# Mutating a nanobody against bacterial excinuclease ABC subunit C

Target, excinuclease ABC subunit C (possibly a single domain): MFHVYLLRSCIHPQMTYIGFTTKDVSKRIAEHNRKLTKTTAPHIPWKVEVVVSFADRKRAEDFEYYLKAGSGYVFAKRHFWSENPGPTKLAK

Starting nanobody, numbered sequentially along the chain: QVQLQESGGGLVQAGGSLRLSCAASGRISSDSLMGWFRQAPGKEREFVAAVYWPDGRKYYADSVKGRFTISRDNAKNTVFLQMNSLKPEDTAVYYCAGVDLGSYSRGGGIWEYWGKGTQVTVSS

Predicted complex (target, then binder):
């Protein structure tokens, strides 16, 4: 399986990351949180918000690129990313 | 499942110190982050400090670096926030919070567990 995963920084909630992996997603996130990836190290720790898994590698890669583009950014904001900071149980 | 209980809030003069405690009941997963947020009246809740449970790595908001220190006691499942050189702008309700980094969020926000909060008031 081929995974497109969407991360949010726990301590910098404006910071998000979209990645691709063929590994177990939990193991890949742990690599990010150990500073093993240059791009994500400045905003650790990260938590996964969304994973989309594909049987076809090309479909997964195309979806990753789509989400990083302008129209895909709007799609992810509307359907994937939470806009509210903090937990809903403590919302004002 | 995990319940958080804050203590140590109160009234303190500017320049003073206060230590907050947060006890967790239940199991803290090995891949967890525990920390503190605060909310002043009329403002959005903001991140203060956190500790990564496995290795004790610490994270601070810029506004508190050098004044606040977070620490943990693994044996007691407790997180502490030592607040020194307090300013009136530090006045807020302080919330303990936790998150399991290995699980998927089910909506709302990233941080999954929240305490009820403890009031910290810094008088000038």
């Amino acid at each position: 399986m081929f995974h497109v995963y969407l991360l949010r920084s726990c301590i910098h909630p404006q910071m998000t990351y979209i990645g691709f992996t063929t590994k177990d997603v939990s193991k890949r996130i742990a690599e990010h949180n150990r500073k093993l990836t240059k791009t994500t190290a400045p905003h650790i720790p990260w938590k996964v918000e969304v994973v989309v898994s594909f049987a076809d590698r090309k479909r997964a890669e195309d979806f990753e690129y789509y989400l990083k583009a302008g129209s895909g950014y709007v799609f992810a904001k509307r359907h994937f990313w939470s806009e509210n900071p903090g937990p809903t149980k403590l919302a004002k | 499942q995990v319940q958080l209980q804050e203590s140590g809030g109160g009234l303190v003069q500017a320049g003073g110190s206060l230590r907050l405690s947060c006890a967790a009941s239940g199991r803290i997963s090995s891949d967890s982050l525990m920390g503190w947020f605060r909310q002043a009246p009329g403002k959005e809740r903001e991140f203060v400090a956190a500790v990564y449970w496995p290795d004790g790595r610490k994270y601070y908001a810029d506004s508190v670096k050098g004044r606040f220190t977070i620490s943990r006691d693994n044996a007691k499942n407790t997180v502490f926030l030592q607040m020194n050189s307090l300013k009136p702008e530090d006045t807020a309700v302080y919330y303990c919070a936790g998150v399991d980094l290995g699980s998927y969020s089910r909506g709302g926000g990233i941080w999954e567990y929240w305490g009820k909060g403890t009031q910290v008031t810094v008088s000038s």

All structures and binding effects described here were computed, not measured.

## V99I, L101Q and S105D

The mutant carrying V99I, L101Q and S105D was predicted to bind more loosely than the template (the best design so far, initially the starting nanobody). In the binder's CDR3, V99 had rested against target K47, while L101 and S105 only grazed the target. The mutant could not be placed reliably, and no single mutation could be blamed.

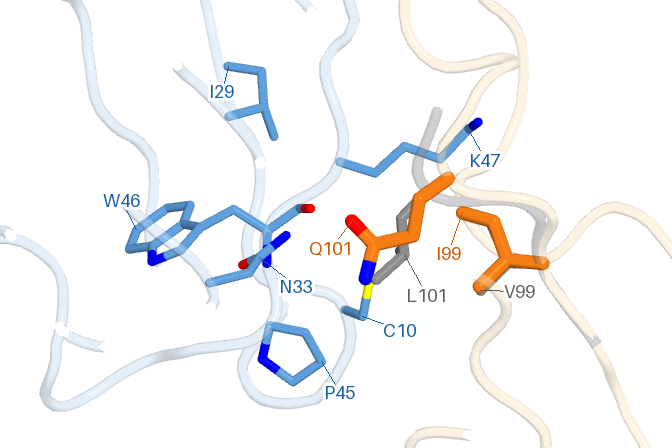
L101Q and V99I, overlaid on the template's pose near target C10, P45 and K47, with old side chains gray, new ones orange and target residues blue. The close-ups each come from a single predicted structure, whose polar contacts are dashed; some don't hold up in repeat predictions, and the text doesn't count them.

## Y59V

For Y59V, the computed call was weakened binding. The binder's Y59, in CDR2, had lain against target I11, I44 and P45, a nonpolar patch formed by loops. With valine, no dependable complex emerged, perhaps because it was too short to span the patch.

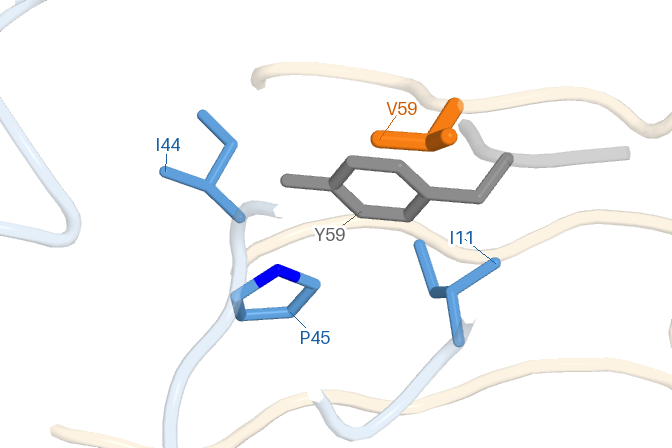
Y59V beside target I11, I44 and P45.

## Y59I

Predicted affinity following Y59I turned out lower. Isoleucine is longer than valine, yet the binding mode was again uncertain. Hydrophobicity alone apparently could not replace a broad, flat ring.

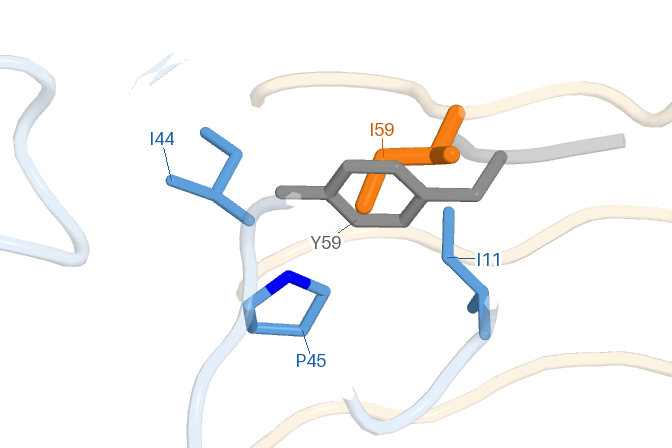
Y59I with target I11, I44 and P45.

## V99Q

Modeled binding with V99Q worsened. The binder's valine had touched target K47, whose long hydrocarbon stem suits a nonpolar neighbor. Glutamine, longer and polar, may have fitted this space poorly, although the lack of a credible complex left that unconfirmed.

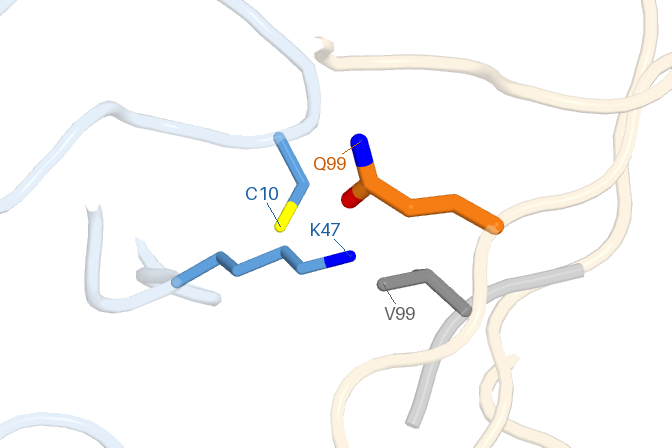
V99Q near target C10 and K47.

## K58T, G108P and E112D

The modeled complex suggested that K58T, G108P and E112D left binding about the same, and the template was retained. Binder position 58 made no lasting contact in either form, and P108 gave up only glycine's slight touch on target S82. The shorter D112 preserved the salt bridge to target K47, suggesting that either acid could serve.

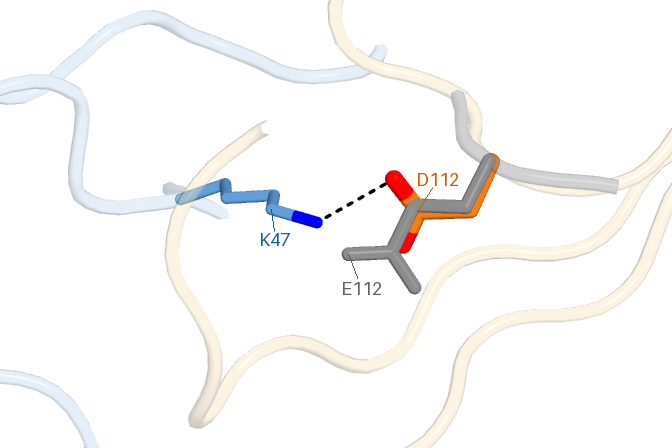
E112D beside target K47.

## W111T

The predicted consequence of W111T was poorer binding. The binder's W111, in CDR3, had both leaned on target C10 and hydrogen-bonded to its backbone. Threonine has neither the surface nor the reach of an indole, which may explain why the mutant found no settled position.

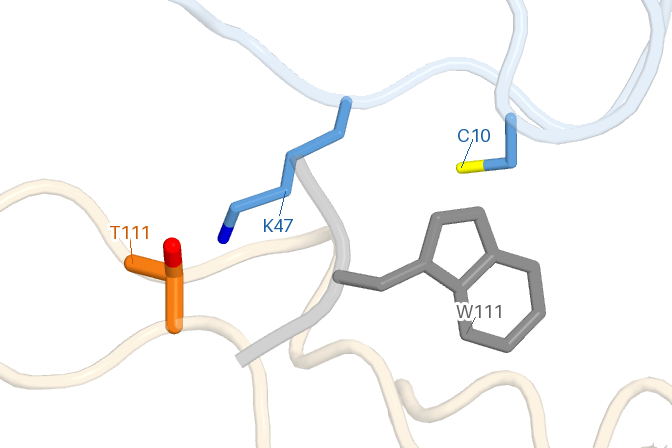
W111T, overlaid on the template's pose near target C10 and K47.

## L33M, G102E and S103R

L33M, G102E and S103R were together flagged as probably looser in the prediction. The binder's L33, in CDR1, had contacted target C10 and P45, G102 had brushed target S26, and S103 had hydrogen-bonded to target K47. Without a trustworthy mutant structure, their effects could not be separated.

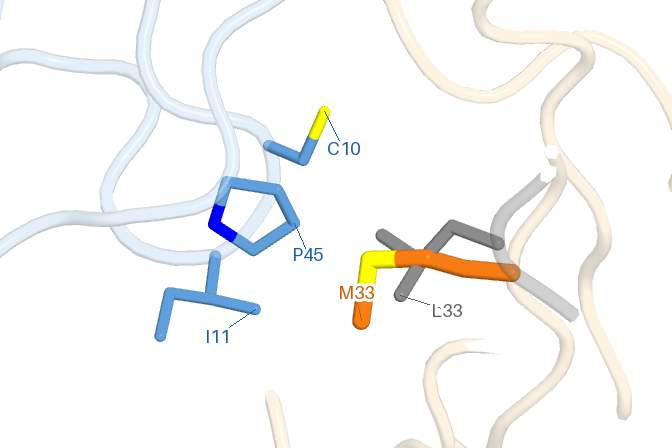
L33M near target C10, I11 and P45.

## Y52L, Y59F and Y104P

For Y52L, Y59F and Y104P, the computed call was improved binding, and this mutant became the template. The binder's F59 still covered target I11, I44 and P45, so the hydroxyl seemed dispensable. L52 came lightly against target N33, where tyrosine had made no stable contact. P104 stayed against target V48 but lost V51.

Nearby, the binder's L101 settled against target K47 and formed a backbone-to-backbone hydrogen bond with target V48, while S103 lost a hydrogen bond to that lysine. Proline may have shaped CDR3 to meet the target strand, but no mutation was isolated.

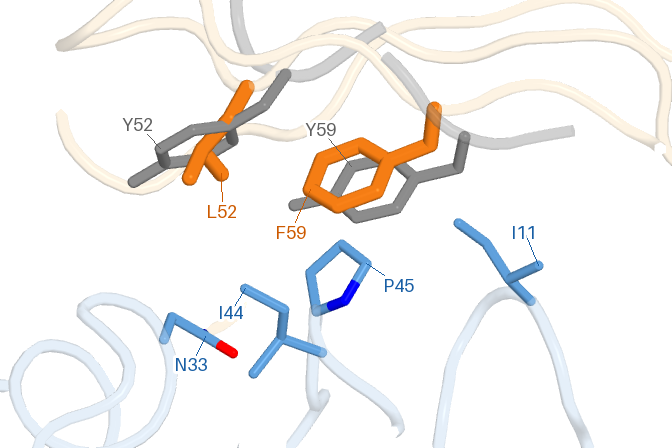
Y59F and Y52L with target I11, N33, I44 and P45.

## G102Y

Predicted affinity following G102Y turned out higher, and the mutation was carried forward. The binder's glycine had only skimmed target S26 and V48. Tyrosine lay along the target helix at S26, I29 and A30 and hydrogen-bonded to N33. A ring with a polar tip plausibly suited this previously little-used surface of mixed polarity.

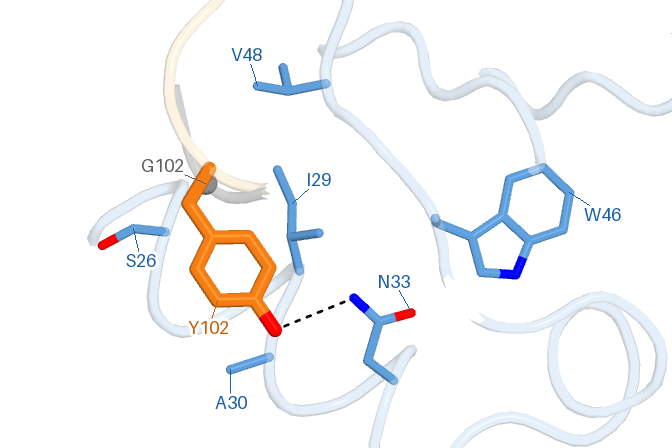
G102Y with target S26, I29, A30 and N33.

## F59Y, P104T and G108P

Modeled binding with F59Y, P104T and G108P worsened. The binder's Y59 covered the same patch as phenylalanine, T104 rested against target V48, and P108 lost a faint contact with target S82. These small differences did not explain the decline, though losing proline's backbone constraint at 104 may have contributed.

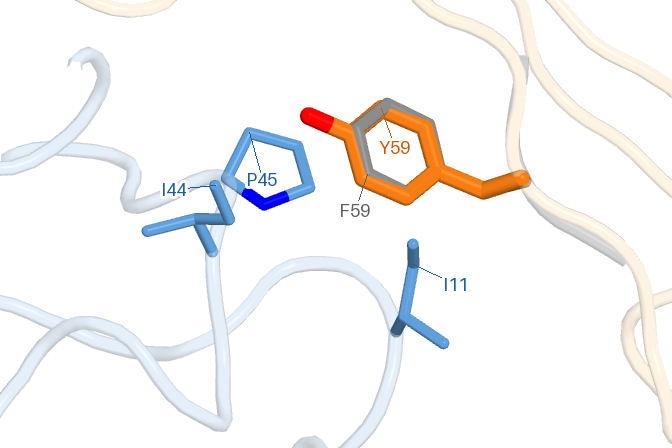
F59Y beside target I11, I44 and P45.

## F59I

The modeled complex suggested that F59I loosened binding. On this template, isoleucine did give an interpretable structure, reaching target I11 and P45 but no longer I44. This supported the inference that a ring was needed to span the patch.

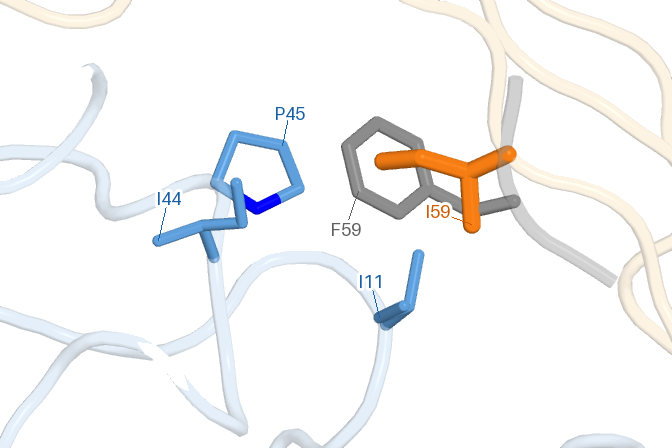
F59I with target I11, I44 and P45.

## D100W, L101F and P104L

The predicted consequence of D100W, L101F and P104L was much poorer binding. The binder's W100 lost the backbone hydrogen bond to target K47, and L104 had no lasting contact. F101 kept its backbone bond to target V48 but leaned on C10 and P45 instead of K47.

The whole nanobody shifted, and its R57 and Y102 both lost their hydrogen bonds to target N33. The added bulk may have displaced CDR3, with costs well beyond the mutated positions.

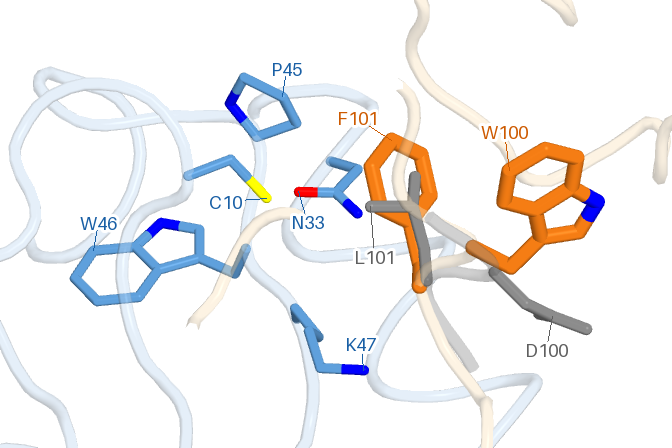
L101F and D100W near target C10, P45 and K47.

## D100L, L101Y and S103L

D100L, L101Y and S103L were flagged as probably far looser in the prediction. All three binder positions had made backbone hydrogen bonds to target K47 or V48, and the mutant yielded no reliable complex. Such bonds depend on loop shape, which the larger side chains may have disturbed.

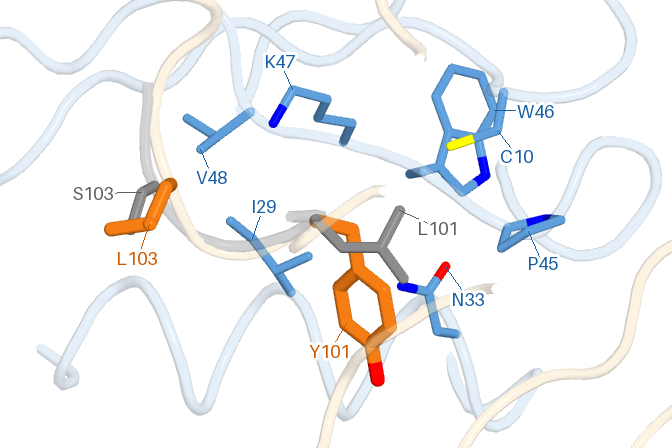
L101Y and S103L near target W46, K47 and V48.

## F59Q

For F59Q, the computed call was greatly weakened binding, with no convincing placement of the nanobody. A flexible, polar amide was presumably a poor substitute for the ring over target I11, I44 and P45.

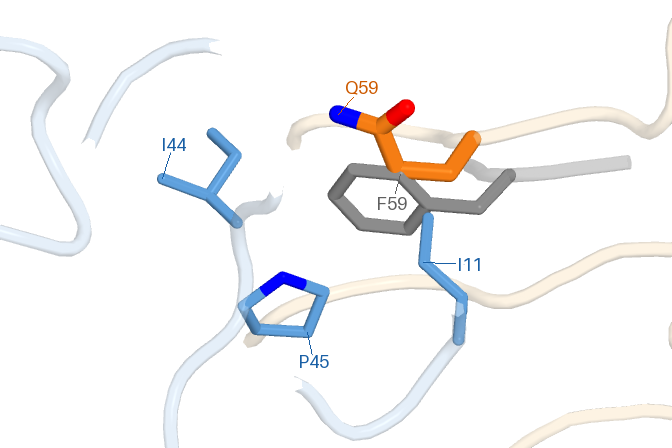
F59Q beside target I11, I44 and P45.

## F59Y, Y102G and P104Y

Predicted affinity following F59Y, Y102G and P104Y turned out far lower. These reversions left only L52 from the accepted mutations. The binder's Y59 kept its patch, Y104 regained target V48 and V51, and S103 recovered its hydrogen bond to target K47. However, G102 abandoned the target helix and L101 lost its backbone bond to target V48, losses that apparently outweighed the recoveries.

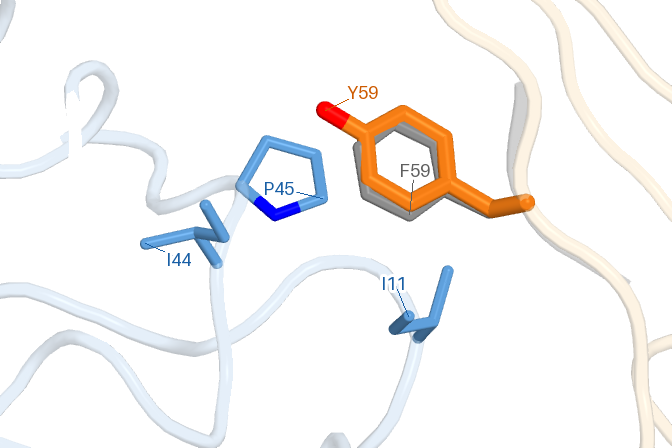
F59Y with target I11, I44 and P45.

## L33N, Y102W and I110M

Modeled binding with L33N, Y102W and I110M worsened sharply. The mutations replaced the binder's contacts with target C10 and P45 (L33), the helix (Y102), and R8, C10 and P13 (I110). Asparagine added polarity, tryptophan bulk and methionine flexibility, but no dependable structure showed which mattered.

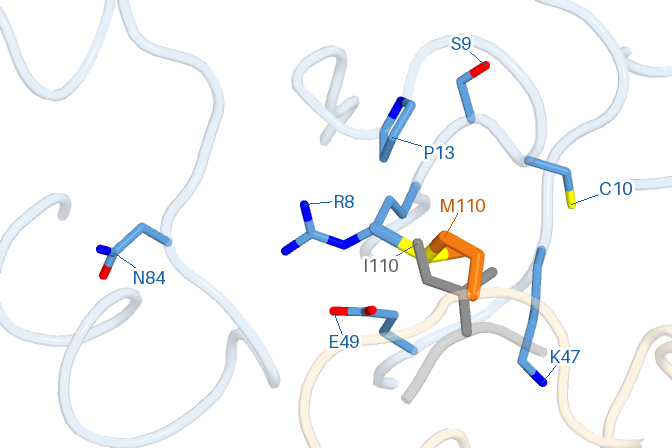
I110M near target R8, C10 and P13.

## L101M, P104Q and G109I

The modeled complex suggested that L101M, P104Q and G109I loosened binding. The binder's M101 moved from target K47 to C10 and lost the backbone bond to V48, while Q104 and I109 made only glancing contacts. Y102 also lost its hydrogen bond to target N33. Gains by the binder's S103 at target K47 and W111 at target P87 apparently did not compensate.

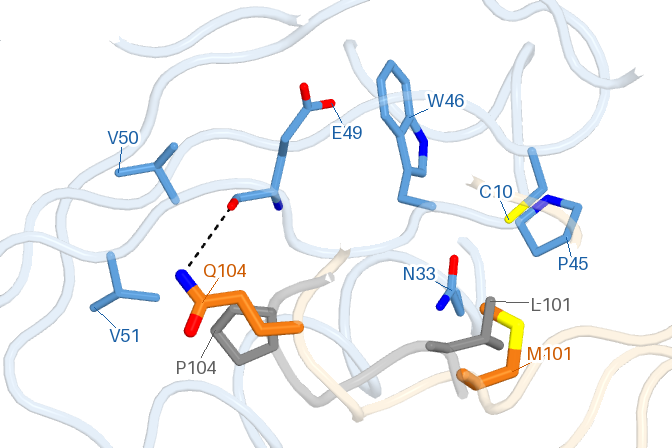
L101M and P104Q near target C10, P45, E49 and V51.

## D100E, S103R and S105R

The predicted consequence of D100E, S103R and S105R was much stronger binding, and this mutant became the template. The binder's E100 and R103 kept their backbone hydrogen bonds to target K47, although R103 brought a like charge near it.

Where serine had only skirted the target strand, the binder's R105 formed backbone-to-backbone hydrogen bonds with V48 and E49. It also made a salt bridge to target E49, lay against E49 and S82, and hydrogen-bonded to the backbone of target F80. The binder's I110 traded target C10 and P13 for E49. Arginine's reach and charge at 105 offered the likeliest explanation, but it was never tested alone.

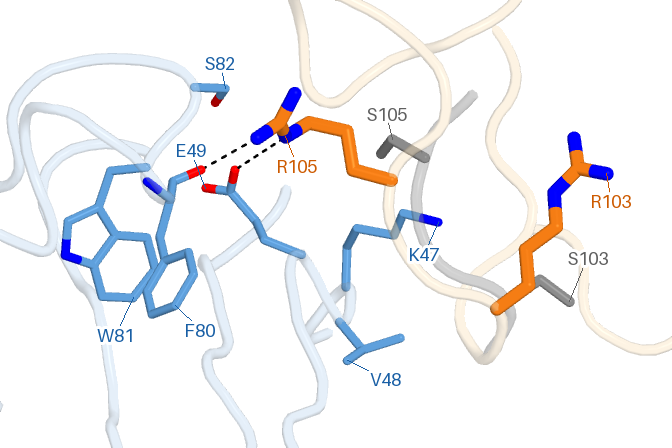
S105R and S103R with target K47, V48, E49, F80 and S82.

## V99Y

V99Y was flagged as probably far looser in the prediction. The binder's V99 had remained against target K47, and tyrosine left the complex unresolved. Together with the glutamine mutant, this suggested a space suited to a small nonpolar side chain.

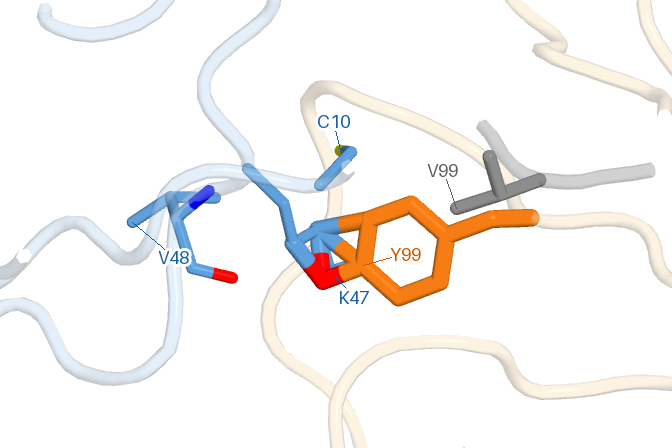
V99Y near target C10, K47 and V48.

## The resulting design and the target's preferences

The best design carried Y52L, Y59F, D100E, G102Y, S103R, Y104P and S105R. Its interface was modeled with confidence, and it was predicted to bind far better than the starting nanobody.

Final sequence: QVQLQESGGGLVQAGGSLRLSCAASGRISSDSLMGWFRQAPGKEREFVAAVLWPDGRKFYADSVKGRFTISRDNAKNTVFLQMNSLKPEDTAVYYCAGVELYRPRRGGGIWEYWGKGTQVTVSS

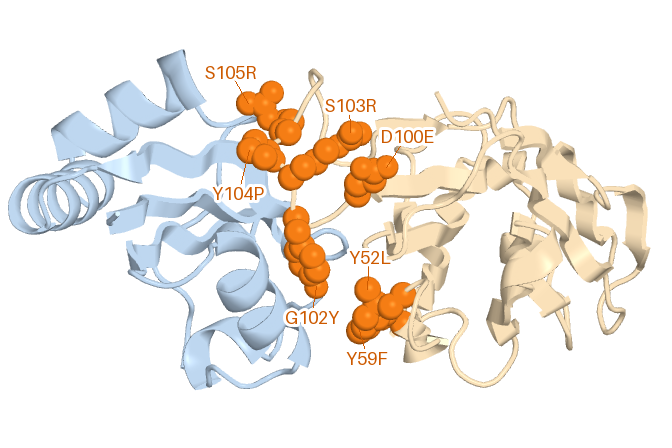
The final complex, with the target pale blue, the binder pale orange and side chains that differ from the start as orange spheres.

The predictions favored a CDR3 whose backbone at 100, 101, 103 and 105 hydrogen-bonded to the target strand from K47 to E49. The best arrangement had leucine at binder position 101, proline at 104 and arginine at 105 opposite target E49, although these were only varied in combinations. Beside target K47, the binder was best served by a small nonpolar residue at 99, while either acid at 112 supplied a salt bridge.

Single mutations gave the clearest support to aromatic side chains on the binder: a ring at 59 across target I11, I44 and P45, tyrosine at 102 along the target helix to N33, and tryptophan at 111 against target C10. The predictions argued against aliphatic or amide side chains at 59, shrinking 111, enlarging 99, and bulky hydrophobic combinations at 100 and 101 that risked pulling CDR3 off the target strand.